# Substitutions in a nanobody against a thioesterase domain-containing protein

Our target is a thioesterase domain-containing protein from Actinomycetota.

Target sequence: MTDTHGPDRTTDPTAPAPAATGGPDAPRHAYEAMGLRTAGTLIERMGIELDEVGADRVTARMPVAGNTQPAGLLHGGASVVLAETLGSIAAQLHGGPGRAAVGIEVNATHHRGVRDGWVHGEAVAVHRGRTTASYEIVVSDDEGRRVCTARLTCMILSLD

Starting nanobody, numbered sequentially: QVQLVETGGGLVQPGGSLRLSCTASGFTSKYYLDNWVRQAPGKGLEWLSGILEVGGLTYYVDSVKGRFTISRDNAKNTLYLQMNSLQPDDTAVYFCARSYFLFAPRIENYLYWGQGTQVTVSS

Predicted structure:
Amino acid sequence: MTDTHGPDRTTDPTAPAPAATGGPDAPRHAYEAMGLRTAGTLIERMGIELDEVGADRVTARMPVAGNTQPAGLLHGGASVVLAETLGSIAAQLHGGPGRAAVGIEVNATHHRGVRDGWVHGEAVAVHRGRTTASYEIVVSDDEGRRVCTARLTCMILSLD
Amino acid sequence: QVQLVETGGGLVQPGGSLRLSCTASGFTSKYYLDNWVRQAPGKGLEWLSGILEVGGLTYYVDSVKGRFTISRDNAKNTLYLQMNSLQPDDTAVYFCARSYFLFAPRIENYLYWGQGTQVTVSS
């Protein structure tokens, strides 16, 4: 396969200097608005990119390349990291400034293997309380097929 | 050069209402939390409310919920605070400020401030 016209997201000569988190107007700015540093973190290492950040819904994507297990499929644990990331962001947005969301339980069921491309996660609230919040996260492949179903529960703690 | 400019302060009787405005210019990012903060005479700074431009999420300190409403007009790049049922202890200089989300209640971490607008509630 020769793809001399497609961009390589890690080696594109016209891209800004490579940062794990993407370009100037990319989802990385949502992390910056939250005051979160992704450099040197698992988010950076795994290439997780936020797509949508909203009141009821948080979405992101993650490449399969670099996140595979020895048989060449997306590592099931990589789907769990994506789910934890999305649910934690959603819980943090729910908790608001001056509070911290801390994950206390995550579970996942893996439905489908993925060999290449991207996976896409979506976190939707199951429960938004004063002291706890729970989210369902569905991870899908590029064709919209369900890859993983997860749930994250967070405690909401005051920082003062 | 970035700038935040507040307007809309003034003298009002108890039970009255005011709407504060804060116009932002020169900013290129839309990922800040926009905040209202006040300082009563002889007191420290008090965070009141914030709005996250992306997603439109709003946040309030408990003491102003139901009385104050934060909003934005994104086309005018203007932040508002509608203040209803004002009482003498709402008397303060009101500031708009921009921050990162996680650090908003920690006022030492605010990135940009307006000059403030005086609100006086007296009978």

Every structure and binding effect we discuss is computed, not measured.

## Y31N, F101Y and R106F

In the nanobody, Y31 of CDR1 touches target H29, A30 and A33. In CDR3, R106 has no steady partner, while F101 shares a backbone hydrogen bond with target A33 and nestles against M34, Q92, L93, G96 and P97. With all three replaced, computed binding goes down, so the starting design remains our current lead. The mutant cannot be placed reliably, and we cannot single out a culprit.

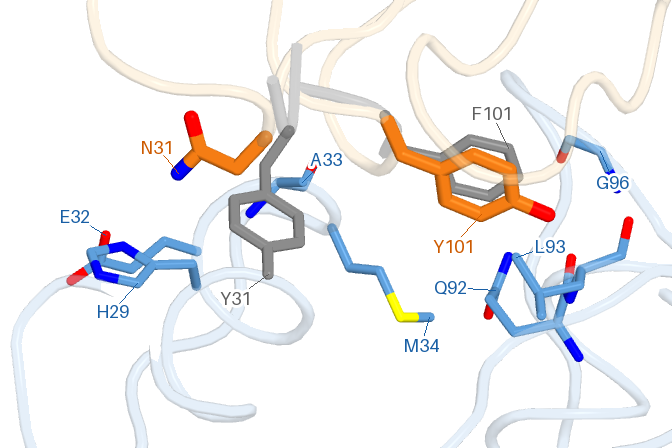
F101Y and Y31N are overlaid on the earlier pose near target H29, A33 and M34, with old side chains gray, new ones orange and target residues blue. Throughout, dashed lines are the polar contacts of just the one model drawn; a bond that most other predictions lack is treated as absent in the text.

## Y110F

Now take Y110, a CDR3 residue with no lasting target contact. Without its hydroxyl, predicted affinity is lower. F110 finds no partner either, but the nanobody shifts and F101 loses its hydrogen bond to target A33, suggesting an indirect effect.

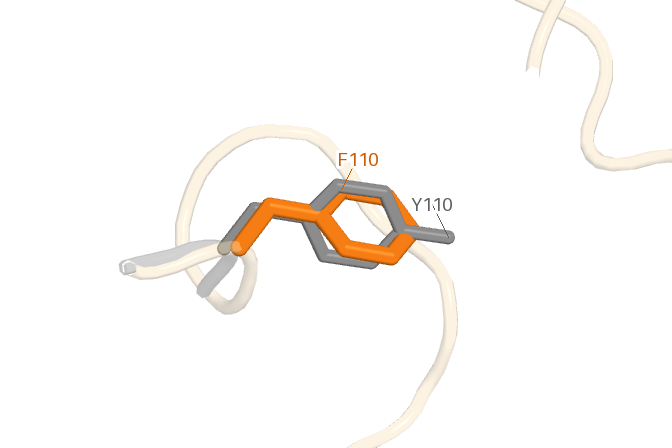
Y110F is shown in the new pose, with no target residue close enough to draw.

## F101Y

What about F101Y alone, on the ring lying against target M34, L93 and P97? Computed binding goes down sharply, and no dependable pose emerges. The added hydroxyl may be a poor match for these largely nonpolar surroundings.

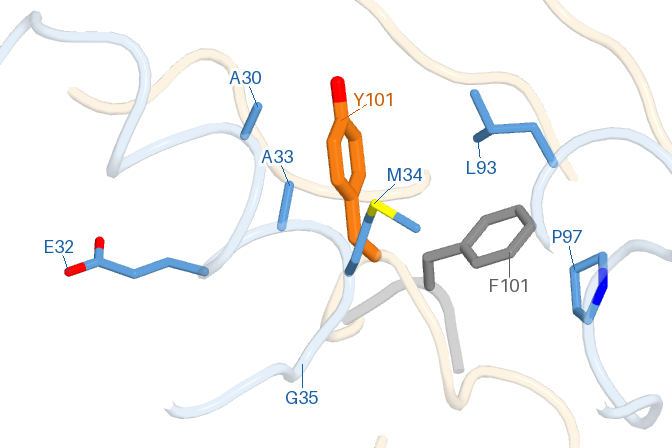
F101Y is overlaid on the earlier pose among target A33, M34, L93 and P97.

## Y31W, L102F and F103M

Nanobody Y31 rests on the target helix around A30. In CDR3, L102 touches target M34, L36 and Q92, and F103 grazes G35. Together the substitutions are predicted to be harmless but no help, so we keep the current lead. W31 trades target H29 for M34 and V53, F102 keeps the backbone bond to M34, and M103 still only grazes G35.

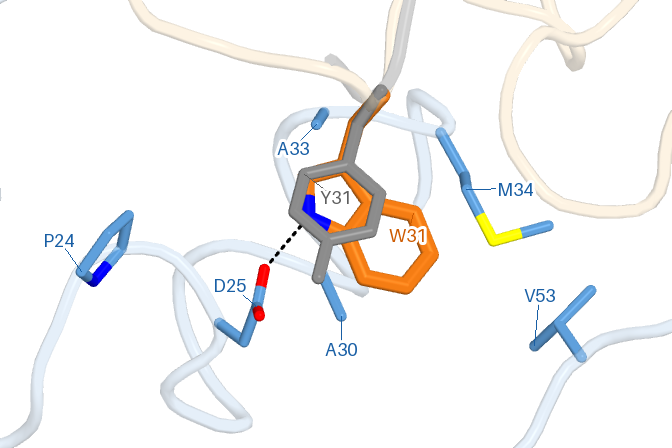
Y31W appears in the new pose near target A30, A33, M34 and V53.

## Y59Q

Over in CDR2, Y59 hydrogen-bonds to the backbone of target L93 and leans on G96 and P97. Glutamine is predicted to be very harmful, leaving no reliable pose. It can form hydrogen bonds, but probably lacks the reach and flat surface needed here.

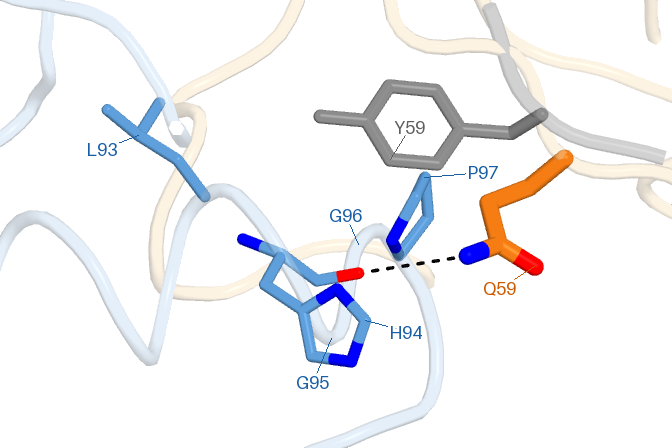
Y59Q is shown beside target L93 through P97.

## P105L

P105 in CDR3 lies against the target loop at P97 and G98. With leucine, predicted affinity is much higher, and this mutant becomes the current lead. L105 touches G98, the pose adjusts, and nanobody Y31 leaves target A33. Those contacts don't explain the gain; perhaps removing proline's constraint lets CDR3 settle more comfortably.

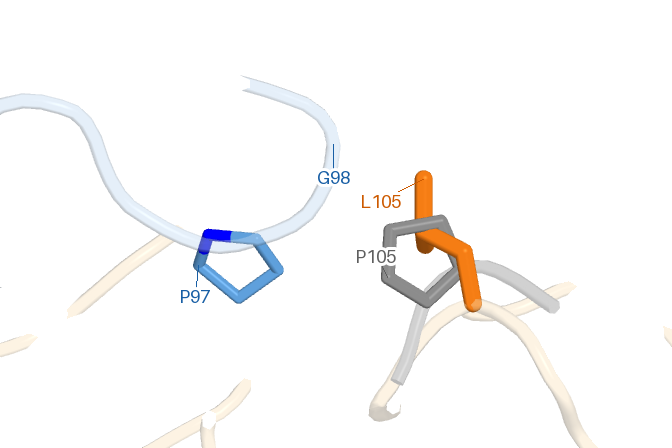
P105L is shown beside target P97 and G98.

## L33M

Target P97 also meets L33 of CDR1. Computed binding goes up with methionine, so we carry it forward alongside L105. M33 touches the same proline in a shifted pose, and its flexible, unbranched chain may fit the ring better.

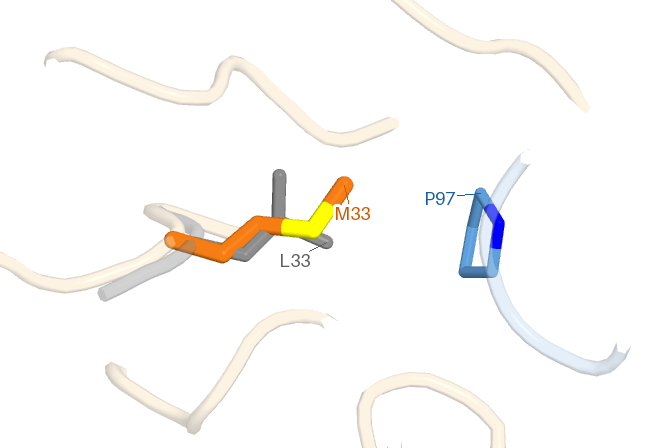
L33M appears in the new pose beside target P97.

## I107P

I107 in CDR3 has no steady hold on the target. Proline leaves predicted affinity about the same, and we don't keep it. P107 finds no partner either, although the pose moves and nanobody M33 slips off target P97.

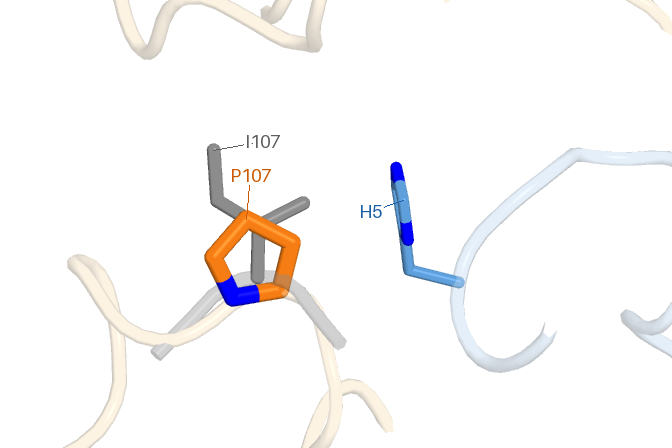
I107P appears in the new pose near target H5.

## S29F, S99G and F103W

S29 in CDR1 brushes target E32. In CDR3, S99 has no regular partner and F103 skims target M34 and G35. This combination is predicted to be harmful, and we drop it. None of the new residues grips the target, though nanobody Y32 and G55 gain hydrogen bonds to target E32 and V53, respectively. The contacts offer no clear reason for the loss.

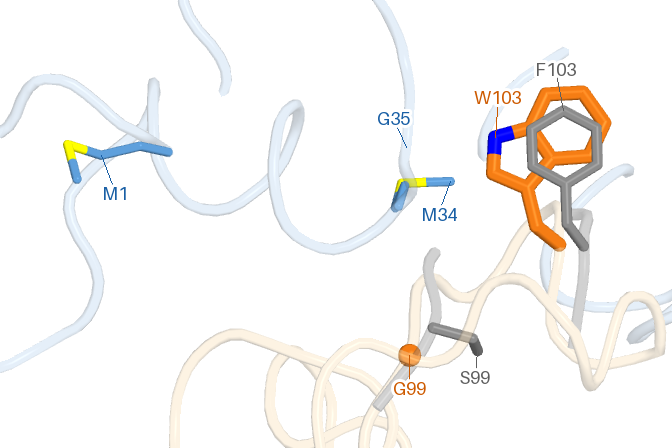
F103W and S99G are shown with target M1, M34 and G35.

## S29F, E53G and F103W

Now pair the same substitutions at lightly engaged S29 and F103 with one at E53, which reaches from CDR2 to brush target T21 and G22. Predicted affinity is higher, and all three join the current lead. W103 now rests on target L159, nanobody Y32 again bonds to target E32, G53 grazes T21, and F29 has no steady partner. The contrast with the previous mutant suggests that E53G helps, S99G hurts, or both.

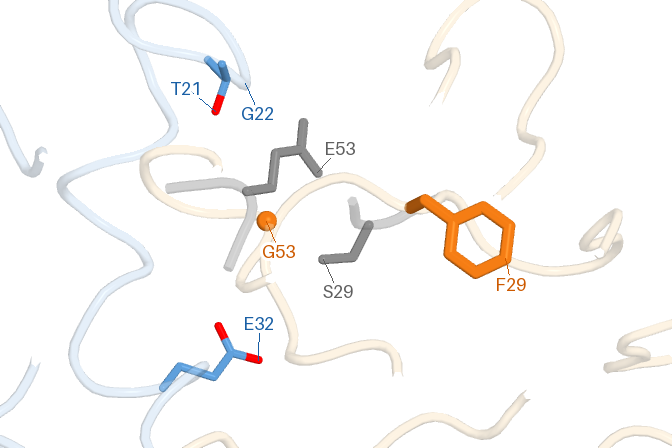
E53G and S29F are shown with target T21, G22 and E32.

## L102Y

Nanobody L102 now makes backbone hydrogen bonds with target M34 and G98, and sits among M34, L36, Q92 and L159. Tyrosine sends computed binding down steeply. It gains a hydrogen bond to Q92 but loses the backbone bonds, and both it and neighboring W103 let go of L159. Phenylalanine was tolerated in an earlier combination, so the hydroxyl may be the problem.

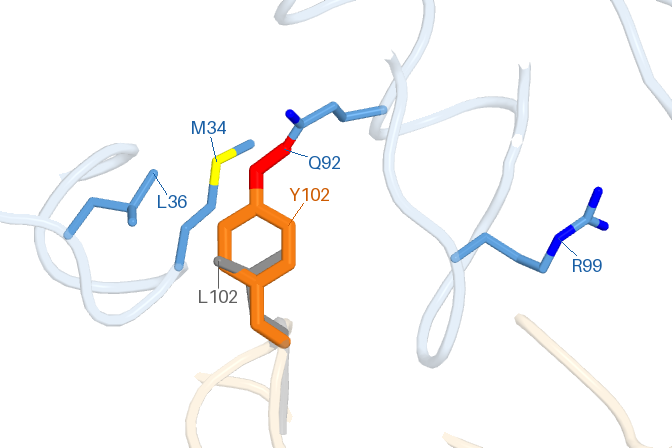
L102Y appears in the new pose among target M34, L36, Q92 and R99.

## Y59L

Back to nanobody Y59, bonded to target L93 and lying over G96 and P97. With leucine, predicted affinity is far lower and the pose is uncertain. A merely hydrophobic side chain apparently isn't enough.

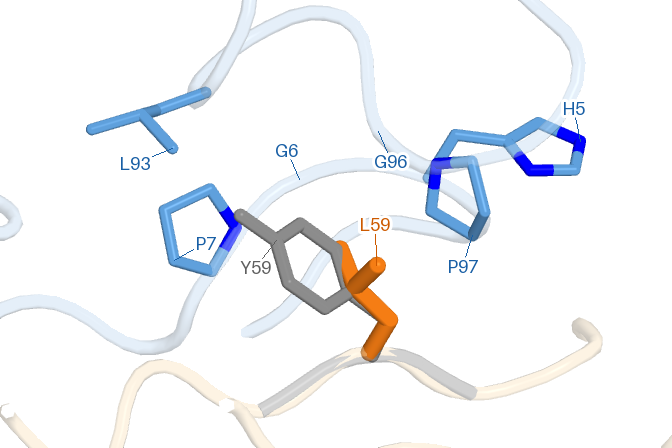
Y59L is overlaid on the earlier pose near target L93, G96 and P97.

## Y31F, Y59H and F101T

Here nanobody Y31 touches target A26 and H29, while Y59 and F101 share target L93, G96 and P97. Replacing them together is predicted to be very harmful. No trustworthy pose remains, plausibly because that shared patch loses its packing, but we cannot apportion blame.

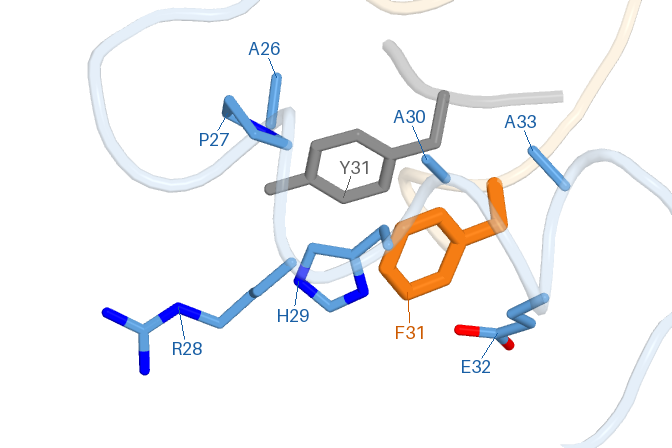
Y31F is overlaid on the earlier pose near target A26, H29 and A30.

## L105I

Nanobody L105 now contacts both P97 and G98 of the target. Swap in its isomer, and computed binding goes down a long way. I105 keeps those partners, but the pose shifts and nanobody W103 loses target L159. Branching next to the backbone may restrict the loop, as proline may have done.

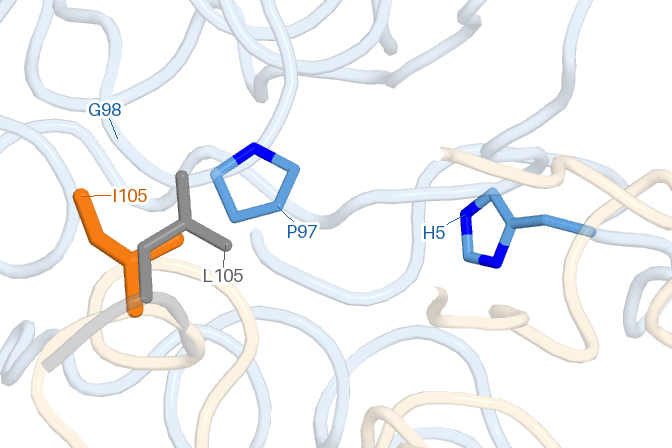
L105I is shown with target H5, P97 and G98.

## G53F, G55M and F101Y

In CDR2, G53 grazes target T21, and G55 grazes T21 and V53; in CDR3, F101 holds its backbone bond to target A33. This mutant's predicted affinity is much lower. M55 gains packing against target A30, V53 and L93, and Y101 bonds to Q92 and G96. Yet the A33 bond disappears, as does the bond from nanobody Y32 to target E32. F101Y is our suspect, given its earlier result alone.

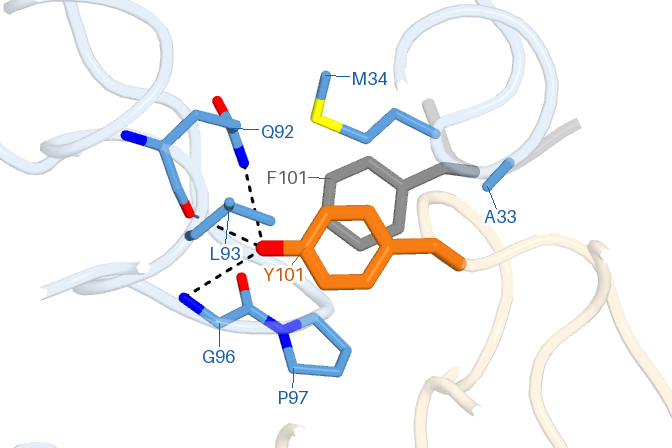
F101Y is shown among target A33, M34, Q92 and G96.

## V54G, G56P and Y100R

V54 in CDR2 nestles against target A26, A30 and V53, while G56 skims T21. Y100 in CDR3 covers target M34 and G35. Computed binding goes down markedly. The nanobody adopts a different pose, with none of the new residues steadily engaged. Lost packing or a reshaped CDR2 could be responsible.

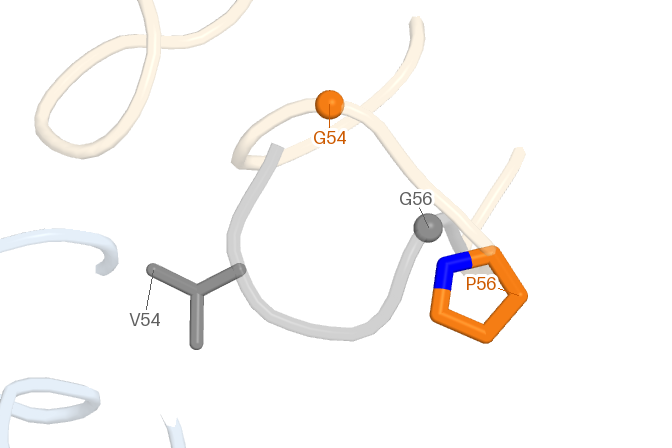
V54G and G56P appear in the new pose, with no target residue close enough to draw.

## Y32N, F101S and R106I

Y32 in CDR1 bonds to target E32, F101 spans the surface from target M34 to P97, and R106 has no steady partner. These substitutions are predicted to be severely harmful. N32 and S101 only brush the target, and I106 stays unengaged. The small polar side chains probably cannot fill the space the rings leave.

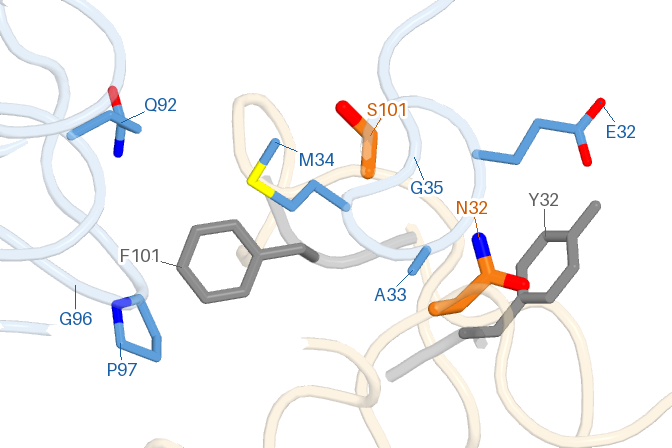
F101S and Y32N are shown with target E32, A33, M34 and G35.

## Y59H

Can histidine alone stand in for nanobody Y59 against target L93, G96 and P97? Predicted affinity is far lower, with no convincing pose. Like glutamine and leucine, histidine probably cannot both cover this loop and reach the L93 backbone.

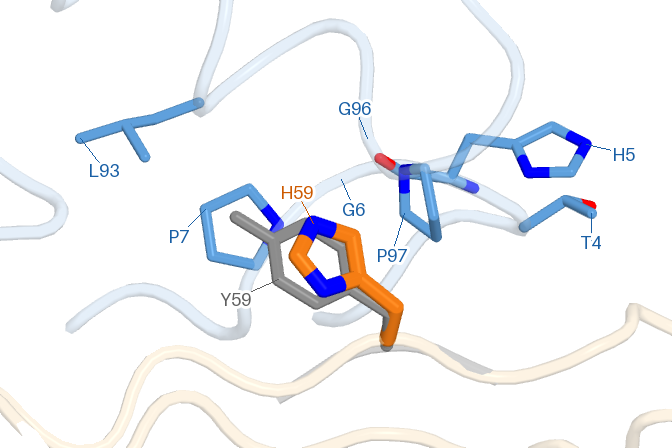
Y59H is overlaid on the earlier pose near target L93, G96 and P97.

## What this target wants

The best design carries S29F, L33M, E53G, F103W and P105L. Its predicted affinity is much higher than the starting nanobody's, and its interface is modelled with confidence.

Final sequence: QVQLVETGGGLVQPGGSLRLSCTASGFTFKYYMDNWVRQAPGKGLEWLSGILGVGGLTYYVDSVKGRFTISRDNAKNTLYLQMNSLQPDDTAVYFCARSYFLWALRIENYLYWGQGTQVTVSS

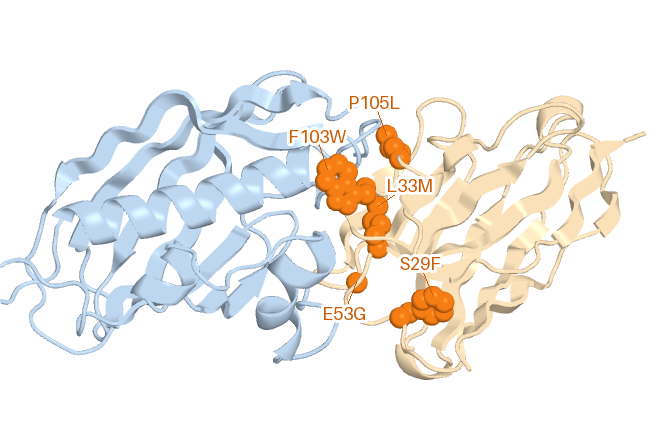
The final complex shows the target in pale blue and the nanobody in pale orange, with substituted side chains as orange spheres.

The predictions favor a hydrophobic CDR3 held by backbone hydrogen bonds: F101 bonds to target A33, and L102 to M34 and G98. They also favor tyrosine at nanobody position 59, with its hydroxyl on the target L93 backbone. Beside the target's P97 and G98, they prefer methionine at nanobody position 33 and, strongly, leucine at 105.

Around that core, nanobody Y32 meets target E32, V54 meets A26, A30 and V53, and W103 meets L159, although we see these positions changed only in combinations.

The predictions argue against tyrosine at 101 or 102, proline or isoleucine at 105, and replacing Y59 or even the noncontacting Y110. Above all, they favor keeping the existing backbone bonds and nonpolar fit over trading them for new side-chain hydrogen bonds.